An arginine, flanked by leucine and isoleucine, stands in the loop between the two helical stretches of the binding site. The target it belongs to is a KxDL domain-containing protein from Mesangiospermae, and the binder is a helical minibinder of 88 residues.

Target sequence: MEQQPEMELIRAASEELSLQFKTLINTDQVDNINELQHLILGRLQDSNAILSHFNDYSQQCFAEVSGDLSHNTRLLRSMKLDLDYIFQKLSTVSLRIRVPDDSVCTLYKRLDEFNTILGLVLDLIHNKGMLN

Starting design: SLLQILLRLLIVVLDNDDDDDDDEDAKERRKAAARAAEEIVSRIMNNPDVSPATKQIARTILVLMYILAPDDDDDPDEVRAKIAAVLS

This is the structural model for those sequences.
């Protein structure tokens, strides 16, 4: 059908523009990917250096504060003993406390949560090999 | 740490609660502990580096101290008002 030779030229030009556009987009995508790969590699190298420095710094901090860590562990253990004693005493005096509302029940729950968390932290410290 | 001091102040109150029938020294120790706890909780609450969870525990300890060692002049409604102010 040669009724519309301009239609065939338009269709062919459209196909050519589409192929050039796809090629141009693919070229831009490849260039963008290469630039992104350089940025990612640079960030990975920077991240590796930061992580290595953080590891070295953390090891130095741990070595420098090992005495402080042992002191803090004794403090946490002492606080756990104090909390256990407090709960024992509160259970013996709970009937004598005039509690005006549910806020005291909430207070018990908060303190119990802290005592539980402290026990879990001490277990974690013991099991995580804060061993020398 | 300030939290350990609060726990020790609460223990002072609890230990002196059983002996207070006619012991004015025990009563004064409980009141002094409660006053000290107010200052320590104020310092904790005003420190932005302290976690919200730690601040909640500090407030809880202070409320327990108000319940266990009320001011002689405070009636139950005044104690509740102090508690509500701490928890707000």
């Amino acid at each position: 059908m040669e009724q519309q030779p301009e239609m065939e030229l338009i269709r062919a030009a459209s196909e050519e523009l589409s192929l050039q556009f796809k090629t141009l987009i693919n070229t831009d995508q490849v260039d963008n990917i290469n630039e992104l790969q350089h940025l990612i590699l640079g960030r990975l190298q920077d991240s590796n250096a930061i992580l290595s420095h953080f590891n070295d710094y953390s090891q130095q901090c741990f070595a420098e504060v090992s005495g402080d860590l042992s002191h803090n562990t004794r403090l946490l253990r002492s606080m756990k003993l104090d909390l256990d004693y407090i709960f024992q005493k509160l259970s013996t005096v709970s009937l004598r406390i005039r509690v005006p509302d549910d806020s005291v029940c909430t207070l018990y729950k908060r303190l119990d949560e802290f005592n539980t968390i402290l026990g879990l932290v001490l277990d974690l410290i013991h099991n995580k090999g804060m061993l020398n | 740490s300030l939290l350990q001091i609060l726990l020790r102040l609460l223990i002072v109150v609890l230990d002196n609660d059983d002996d207070d029938d006619d012991d004015e020294d025990a009563k004064e120790r409980r009141k002094a502990a409660a006053r000290a706890a107010e200052e320590i909780v104020s310092r904790i609450m005003n420190n932005p580096d302290v976690s919200p969870a730690t601040k909640q525990i500090a407030r809880t300890i202070l409320v327990l101290m108000y319940i266990l060692a009320p001011d002689d002049d405070d009636d139950p409604d005044e104690v509740r008002a102090k508690i509500a102010a701490v928890l707000s």

Every verdict on binding here derives from predicted structures, so structures and outcomes alike are computed, not measured.

Initially, the binder's first helix lies along the target helix bearing Met79, Asp82 and Ile86. Binder Asp17 pairs with the target's loop arginine, Arg96, and the binder's third helix meets target Val104, Leu107, Leu111 and Phe114. Each variant applies script-chosen swaps to the template, meaning the best design so far.

## Positions 56, 63, 76 and 86

The variant carrying Gln56Leu, Val63Ala, Pro76Glu and Val86Gln is predicted to bind far more strongly than the starting design, and becomes the template. Binder Leu56 settles against target Arg110, which the glutamine only grazes; arginine's aliphatic stem can suit such a nonpolar neighbour. Binder Ala63 keeps target Leu107, binder Glu76 reaches target Ile97, and binder Gln86 brushes target Arg110. The third helix gains further packing, but no single swap can be credited.

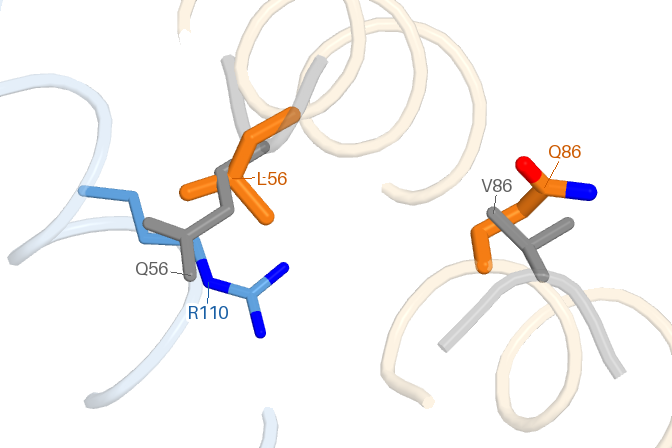
Gln56Leu and Val86Gln beside target Arg110, with old side chains in gray, new ones in orange and target residues in blue. The close-ups each come from a single predicted structure, whose polar contacts are dashed; only those that persist from model to model count as bonds in the text.

## Positions 4, 64 and 76

With Gln4Glu, Leu64Glu and Glu76Asp, predicted affinity is compromised, and the template stands. Binder position 4 trades a hydrogen bond to target Asp82 for a close approach of like charges, while position 64 gives up its packing against target Leu107 and Tyr108. These costs presumably outweigh the new salt bridge between binder Asp76 and target Arg98.

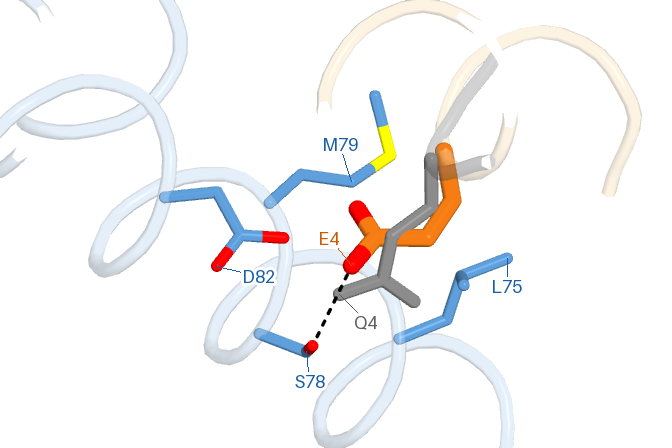
Gln4Glu with target Leu75, Ser78, Met79 and Asp82.

## Positions 3, 10, 14 and 18

Next come Leu3Met, Leu10Ile, Leu14Pro and Asp18Ser. Computed affinity worsens greatly, and the variant cannot be placed reliably on the target. In the template, binder Leu14 nestles among target Ile86, Lys89, Leu90 and Val93. Proline lacks the amide hydrogen used in helical bonding and may distort this end of the first helix, although its effect is not isolated.

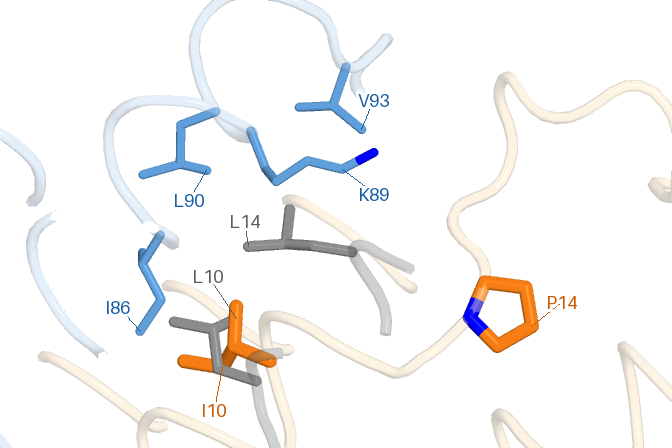
Leu14Pro and Leu10Ile laid onto the template's pose, with target Ile86, Lys89, Leu90 and Val93.

## Positions 11, 64 and 83

Together, Ile11Tyr, Leu64Phe and Ile83Ala make for a far worse predicted binder. No dependable arrangement emerges, so only the old contacts offer clues. Binder Ile11 fits against target Asp82, Tyr85 and Ile86, and binder Leu64 against target Leu107 and Tyr108. Aromatic rings may crowd these sites, while alanine may be too short to reach target Val99.

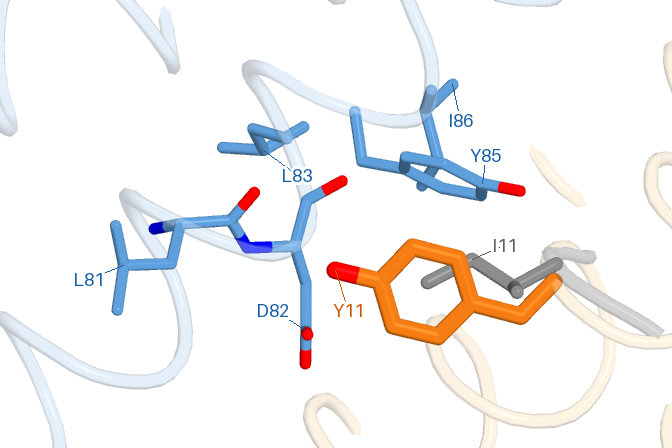
Ile11Tyr superposed on the template's pose, near target Asp82, Tyr85 and Ile86.

## Positions 7, 14 and 66

The combination of Leu7Asn, Leu14Gln and Tyr66Val is expected to bind far more loosely than the template, and its position on the target is unresolved. The original leucines cover a stretch including target Met79, Ile86 and Leu90, whereas binder Tyr66 merely skims target Ile97. Polar amides are costly to bury without hydrogen-bond partners, making the first-helix swaps the likelier cause.

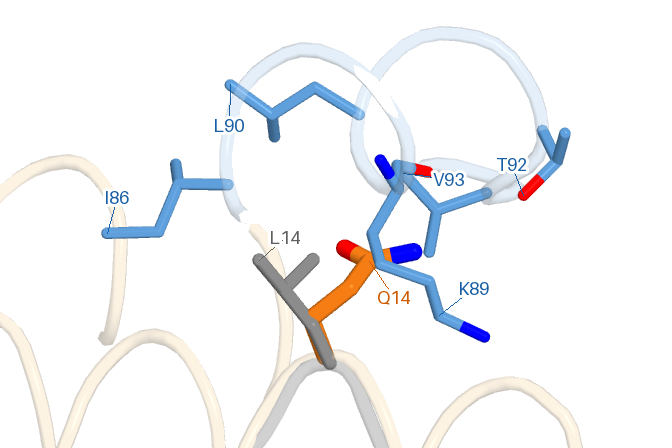
Leu14Gln laid onto the template's pose, with target Ile86, Lys89, Leu90 and Val93.

## Positions 11 and 14

The Ile11Thr and Leu14Glu variant is modelled as binding much less strongly than the template, with no trustworthy placement. Both original side chains rest on target Ile86. One becomes smaller and more polar and the other charged, which again suggests that this face of the first helix needs nonpolar residues.

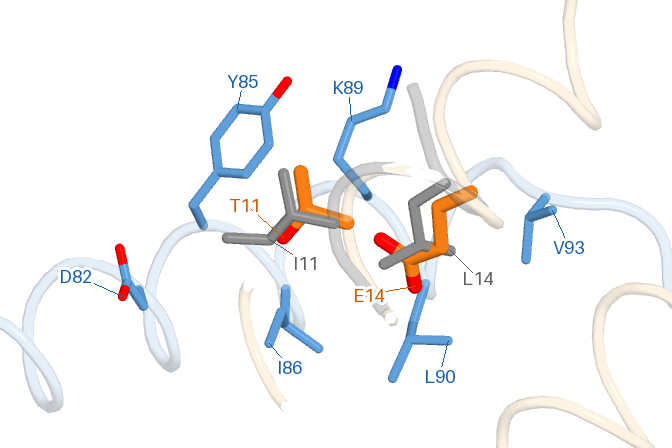
Leu14Glu and Ile11Thr on the template's pose, beside target Tyr85, Ile86, Lys89 and Leu90.

## Positions 8, 18 and 76

For Arg8Tyr, Asp18Asn and Glu76Met, predicted affinity is severely compromised. Binder Arg8 forms a salt bridge with target Asp82 and a hydrogen bond with target Ser78, whereas tyrosine finds no lasting partner. Binder Gln4 also loses its bond to that aspartate, and position 76 leaves target Ile97. Position 18 stays marginal, so disruption of the polar network is a plausible main cause.

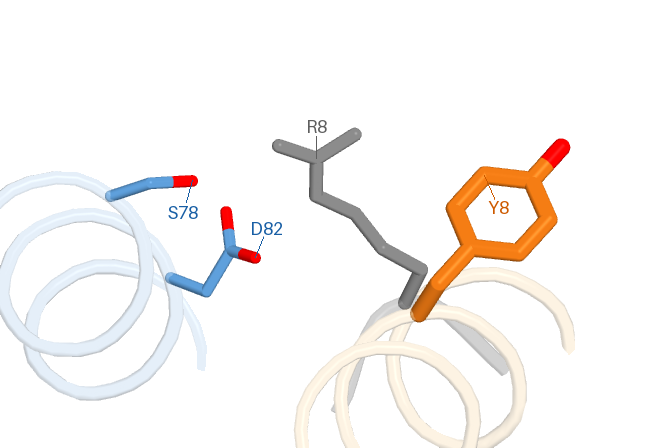
Arg8Tyr with target Ser78 and Asp82.

## Positions 3, 56 and 87

Here the swaps are Leu3Phe, Leu56Arg and Leu87Ser. Modelled affinity falls sharply. Binder Phe3 retains the leucine's partners, but binder Arg56 brings positive charge close to target Arg110. On the fourth helix, binder Ser87 keeps a backbone hydrogen bond to that arginine while losing target Ser103 and Leu107. Repulsion and lost packing may both contribute.

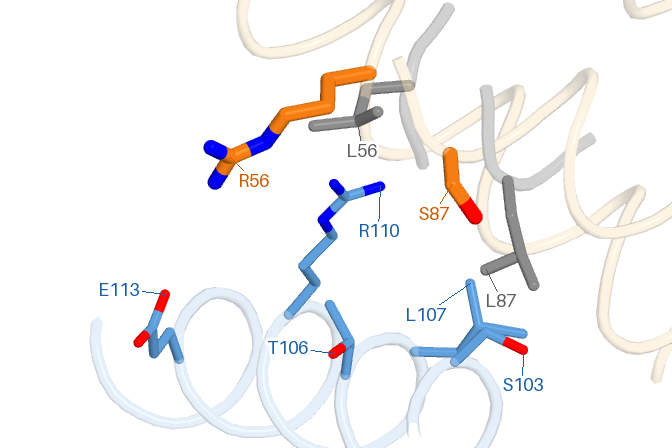
Leu87Ser and Leu56Arg near target Ser103, Leu107 and Arg110.

## Positions 17 and 83

Against the target, Asp17Glu and Ile83Gly yield a worse predicted binder. Binder position 17 exchanges its salt bridge with target Arg96 for a backbone hydrogen bond, though binder Asp18 takes over the pairing. Glycine abandons target Val99, and binder Arg80 loses its bond to the backbone of target Arg98, suggesting a less secure fourth helix.

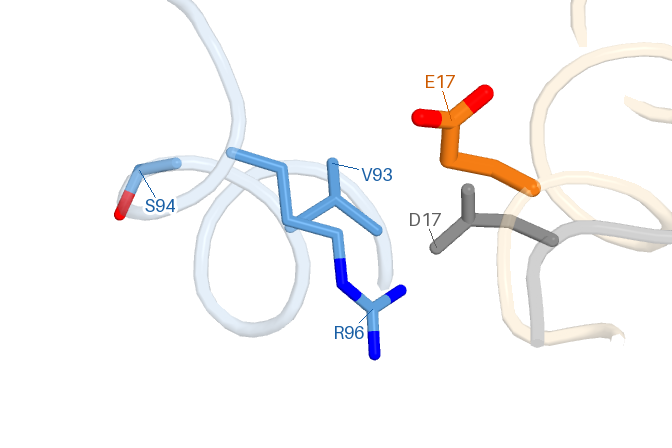
Asp17Glu beside target Val93, Ser94 and Arg96.

## Positions 57 and 70

The pairing of Ile57Thr and Pro70Ala is expected to bind more tightly than the template, and both swaps are carried forward. Threonine, branched like isoleucine, still rests against target Phe114. Binder position 70 shifts from target Arg96 to Ile97, and binder Arg80 gains packing against target Arg98. Removing proline may let the binder's loop settle better, but the two effects cannot be separated.

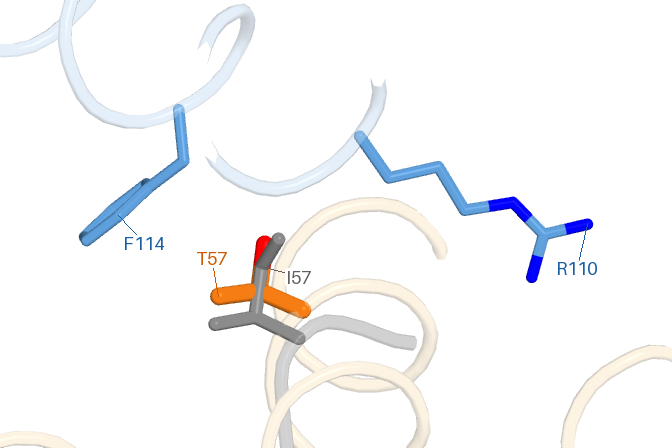
Ile57Thr with target Arg110 and Phe114.

## Positions 14, 57 and 68

The variant with Leu14Val, Thr57Ser and Leu68Glu is computed to bind less strongly than the new template. Binder Val14 keeps target Lys89 but loses target Ile86 and Leu90, so length seems to matter alongside hydrophobicity. Binder Glu68 leaves target Val93 and lies against target Leu90, an unpromising neighbour for an acid. Serine preserves the contact with target Phe114.

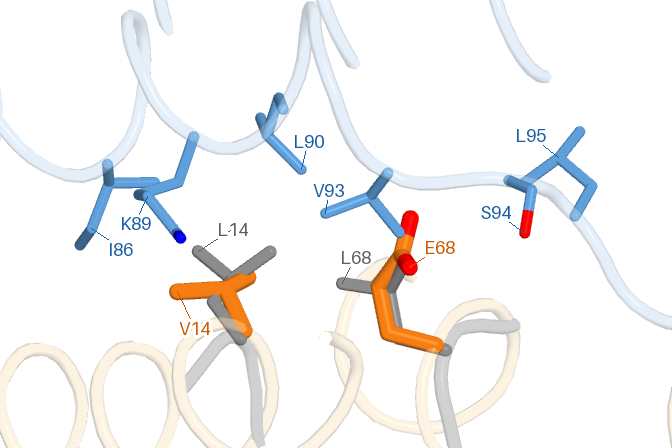
Leu68Glu and Leu14Val among target Ile86, Lys89, Leu90 and Val93.

## Positions 21 and 64

With Asp21Asn and Leu64Glu, predicted affinity is heavily compromised. Binder position 21 goes from a salt bridge to a hydrogen bond with target Arg96. Binder Glu64 meets target Leu111 in place of Leu107 and Tyr108. Both variants containing Leu64Glu thus fare poorly, consistent with a penalty for placing charge on this nonpolar patch, though neither tests it alone.

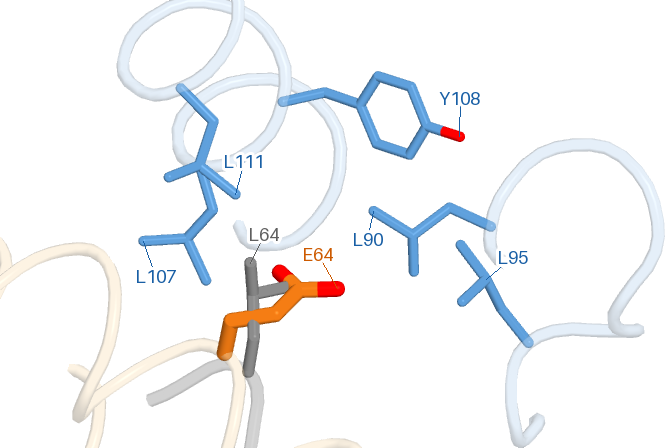
Leu64Glu with target Leu107, Tyr108 and Leu111.

## Positions 4, 10, 67 and 70

This variant introduces Gln4Arg, Leu10Phe, Ile67Met and Ala70Pro. Computed affinity worsens. Binder Phe10 adds target Leu90, and binder Met67 adds target Val104 and Leu107 along with backbone bonds to the target loop. However, binder Arg4 lacks the hydrogen bond to target Asp82, and the restored proline moves from target Ile97 back to Arg96. The added contacts apparently fail to compensate, or bring strain of their own.

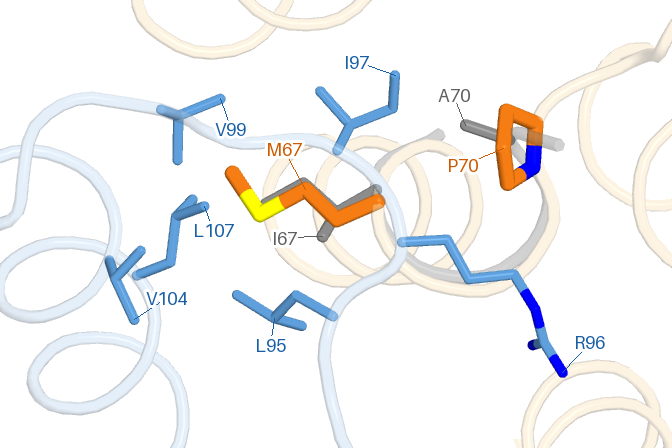
Ile67Met and Ala70Pro with target Leu95, Arg96, Ile97, Val99, Val104 and Leu107.

## Positions 8, 17 and 60

Combining Arg8Met, Asp17Gly and Thr60Val makes for a much poorer predicted binder, with no reliable binding geometry. The first two swaps remove the charges that pair with target Asp82 and Arg96. The third removes a hydroxyl beside target Leu107 and Arg110 while roughly preserving shape. Loss of the salt bridges is a reasonable but unproven explanation.

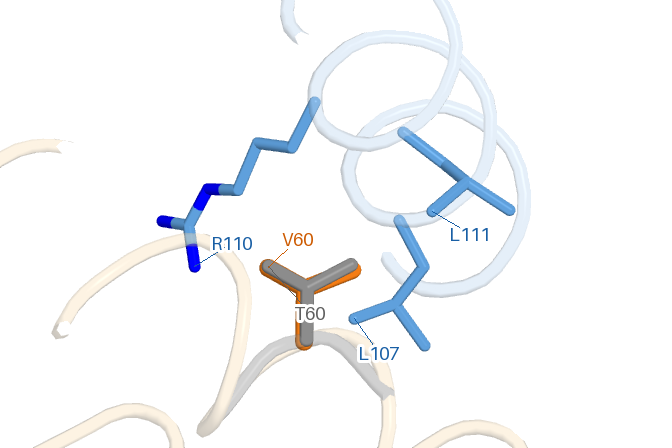
Thr60Val laid onto the template's pose, with target Leu107, Arg110 and Leu111.

## Positions 22, 34 and 67

The set Asp22Gly, Ala34Val and Ile67Met is expected to bind more tightly, and becomes the template. Flexible methionine keeps target Leu95 and Val99 and reaches target Tyr108. Nearby, binder Leu64 gains target Leu111 and binder Leu68 gains target Leu90. The other two swaps make no lasting target contact but could act indirectly. Since Ile67Met also appears in a variant that fares worse, any benefit may depend on its companions.

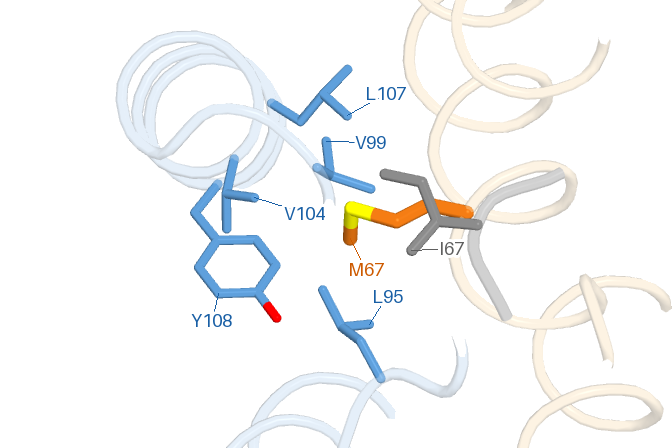
Ile67Met among target Leu95, Val99 and Tyr108.

## Positions 3, 10 and 69

The Leu3Ile, Leu10Trp and Ala69Ile variant is predicted to bind far less strongly than the template. Binder position 3 moves from target Phe114 to Met79, and position 69 stays peripheral. Tryptophan extends beyond target Ile86 to Leu90 and Leu111, while binder Leu7, Leu64 and Leu68 lose some packing. The large ring may be displacing its neighbours.

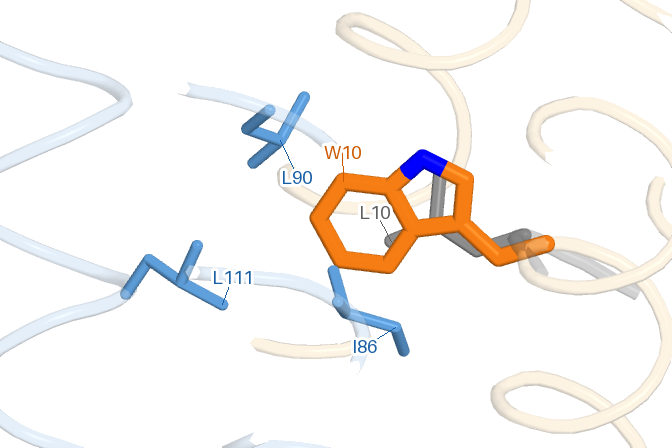
Leu10Trp with target Ile86, Leu90 and Leu111.

## Positions 4, 7, 60 and 80

For Gln4Leu, Leu7Asn, Thr60Tyr and Arg80Trp, modelled affinity is greatly reduced. Binder Leu4 cannot reproduce the hydrogen bonds to target Ser78 and Asp82, and binder Asn7 loses target Met79, Asp82 and Leu83. Both aromatic residues add packing, but tryptophan forfeits the bond to the backbone of target Arg98, and binder Leu56 and Thr57 lose their partners. The damage probably has several sources.

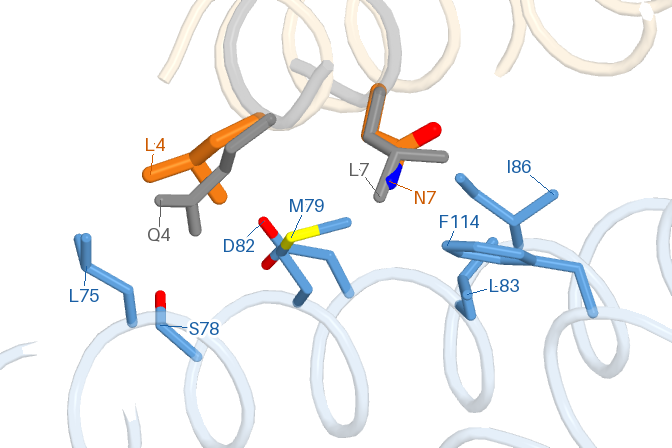
Leu7Asn and Gln4Leu near target Ser78, Met79, Asp82, Leu83 and Ile86.

## Positions 4, 15, 60 and 67

The swaps here are Gln4His, Asp15Gln, Thr60Leu and Met67Phe. Predicted affinity drops steeply, and the complex is too uncertain for new contacts to explain why. In the template, binder Gln4 hydrogen-bonds to target Ser78 and Asp82, and binder Asp15 to target Tyr85. Disturbing these bonds while enlarging two third-helix side chains may spoil the fit.

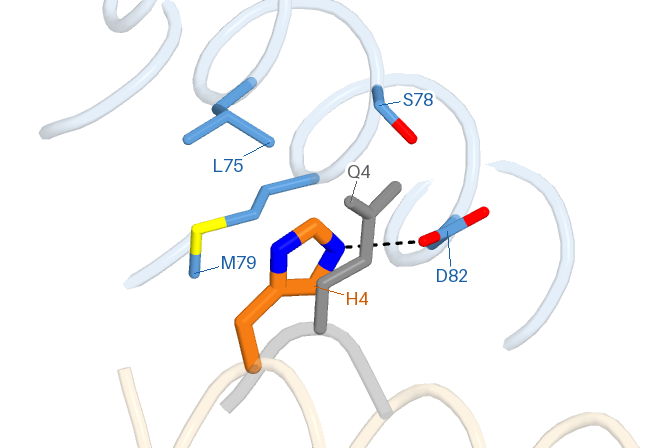
Gln4His superposed on the template's pose, with target Leu75, Ser78, Met79 and Asp82.

## Positions 16 and 87

Together, Asn16Trp and Leu87Glu make for a far worse binder in the prediction. Tryptophan lies against target Arg96, but binder Asp17 loses its salt bridge there. Binder Leu87 sits against target Ser103, Thr106 and Leu107, whereas glutamate only skims that helix. As with serine earlier, a polar replacement seems ill suited to this position.

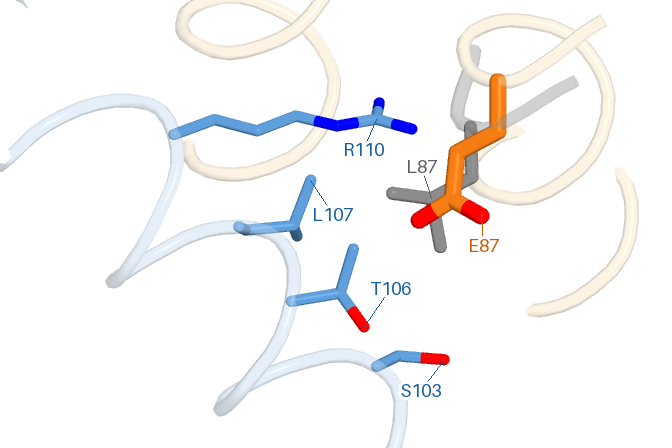
Leu87Glu beside target Ser103, Thr106, Leu107 and Arg110.

## The resulting design

The best design overall carries Asp22Gly, Ala34Val, Gln56Leu, Ile57Thr, Val63Ala, Ile67Met, Pro70Ala, Pro76Glu and Val86Gln. Its interface is modelled with confidence, and it is predicted to bind far better than the starting design.

Final sequence: SLLQILLRLLIVVLDNDDDDDGDEDAKERRKAAVRAAEEIVSRIMNNPDVSPATKLTARTILALMYMLAADDDDDEDEVRAKIAAQLS

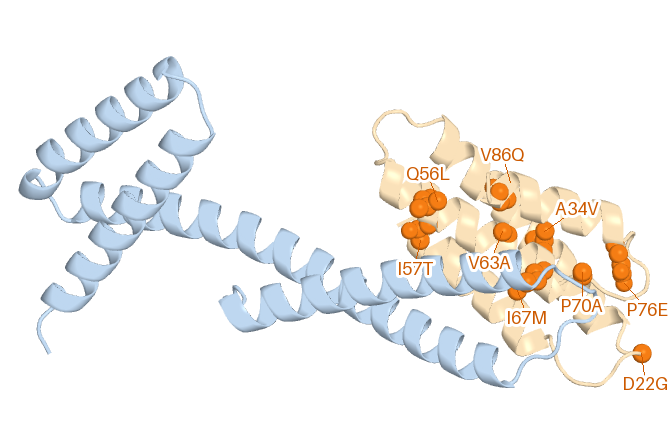
The final complex, with the target in pale blue, the binder in pale orange and side chains that differ from the start as orange spheres.

Because swaps always arrive in groups, preferences at single positions are inferences. On the binder's first helix, the predictions favor aliphatic side chains at positions 7, 10, 11 and 14, gathered around target Ile86. They also favor retaining the polar partners alongside: binder Gln4 and Arg8 for target Ser78 and Asp82, binder Asp15 for target Tyr85, and an acidic binder loop for target Arg96.

On the third and fourth helices, the predictions favor nonpolar cover from binder Leu64, Met67, Leu68, Ile83 and Leu87 over the target's loop and the surface around its Leu107. Binder Leu56 suits target Arg110, with modest threonines at binder positions 57 and 60 and alanines at 63 and 70. The changes to avoid are charged, polar or shortened replacements for the interface leucines, proline within the first helix, like charges beside target Asp82 or Arg110, and aromatic bulk where smaller side chains already fit.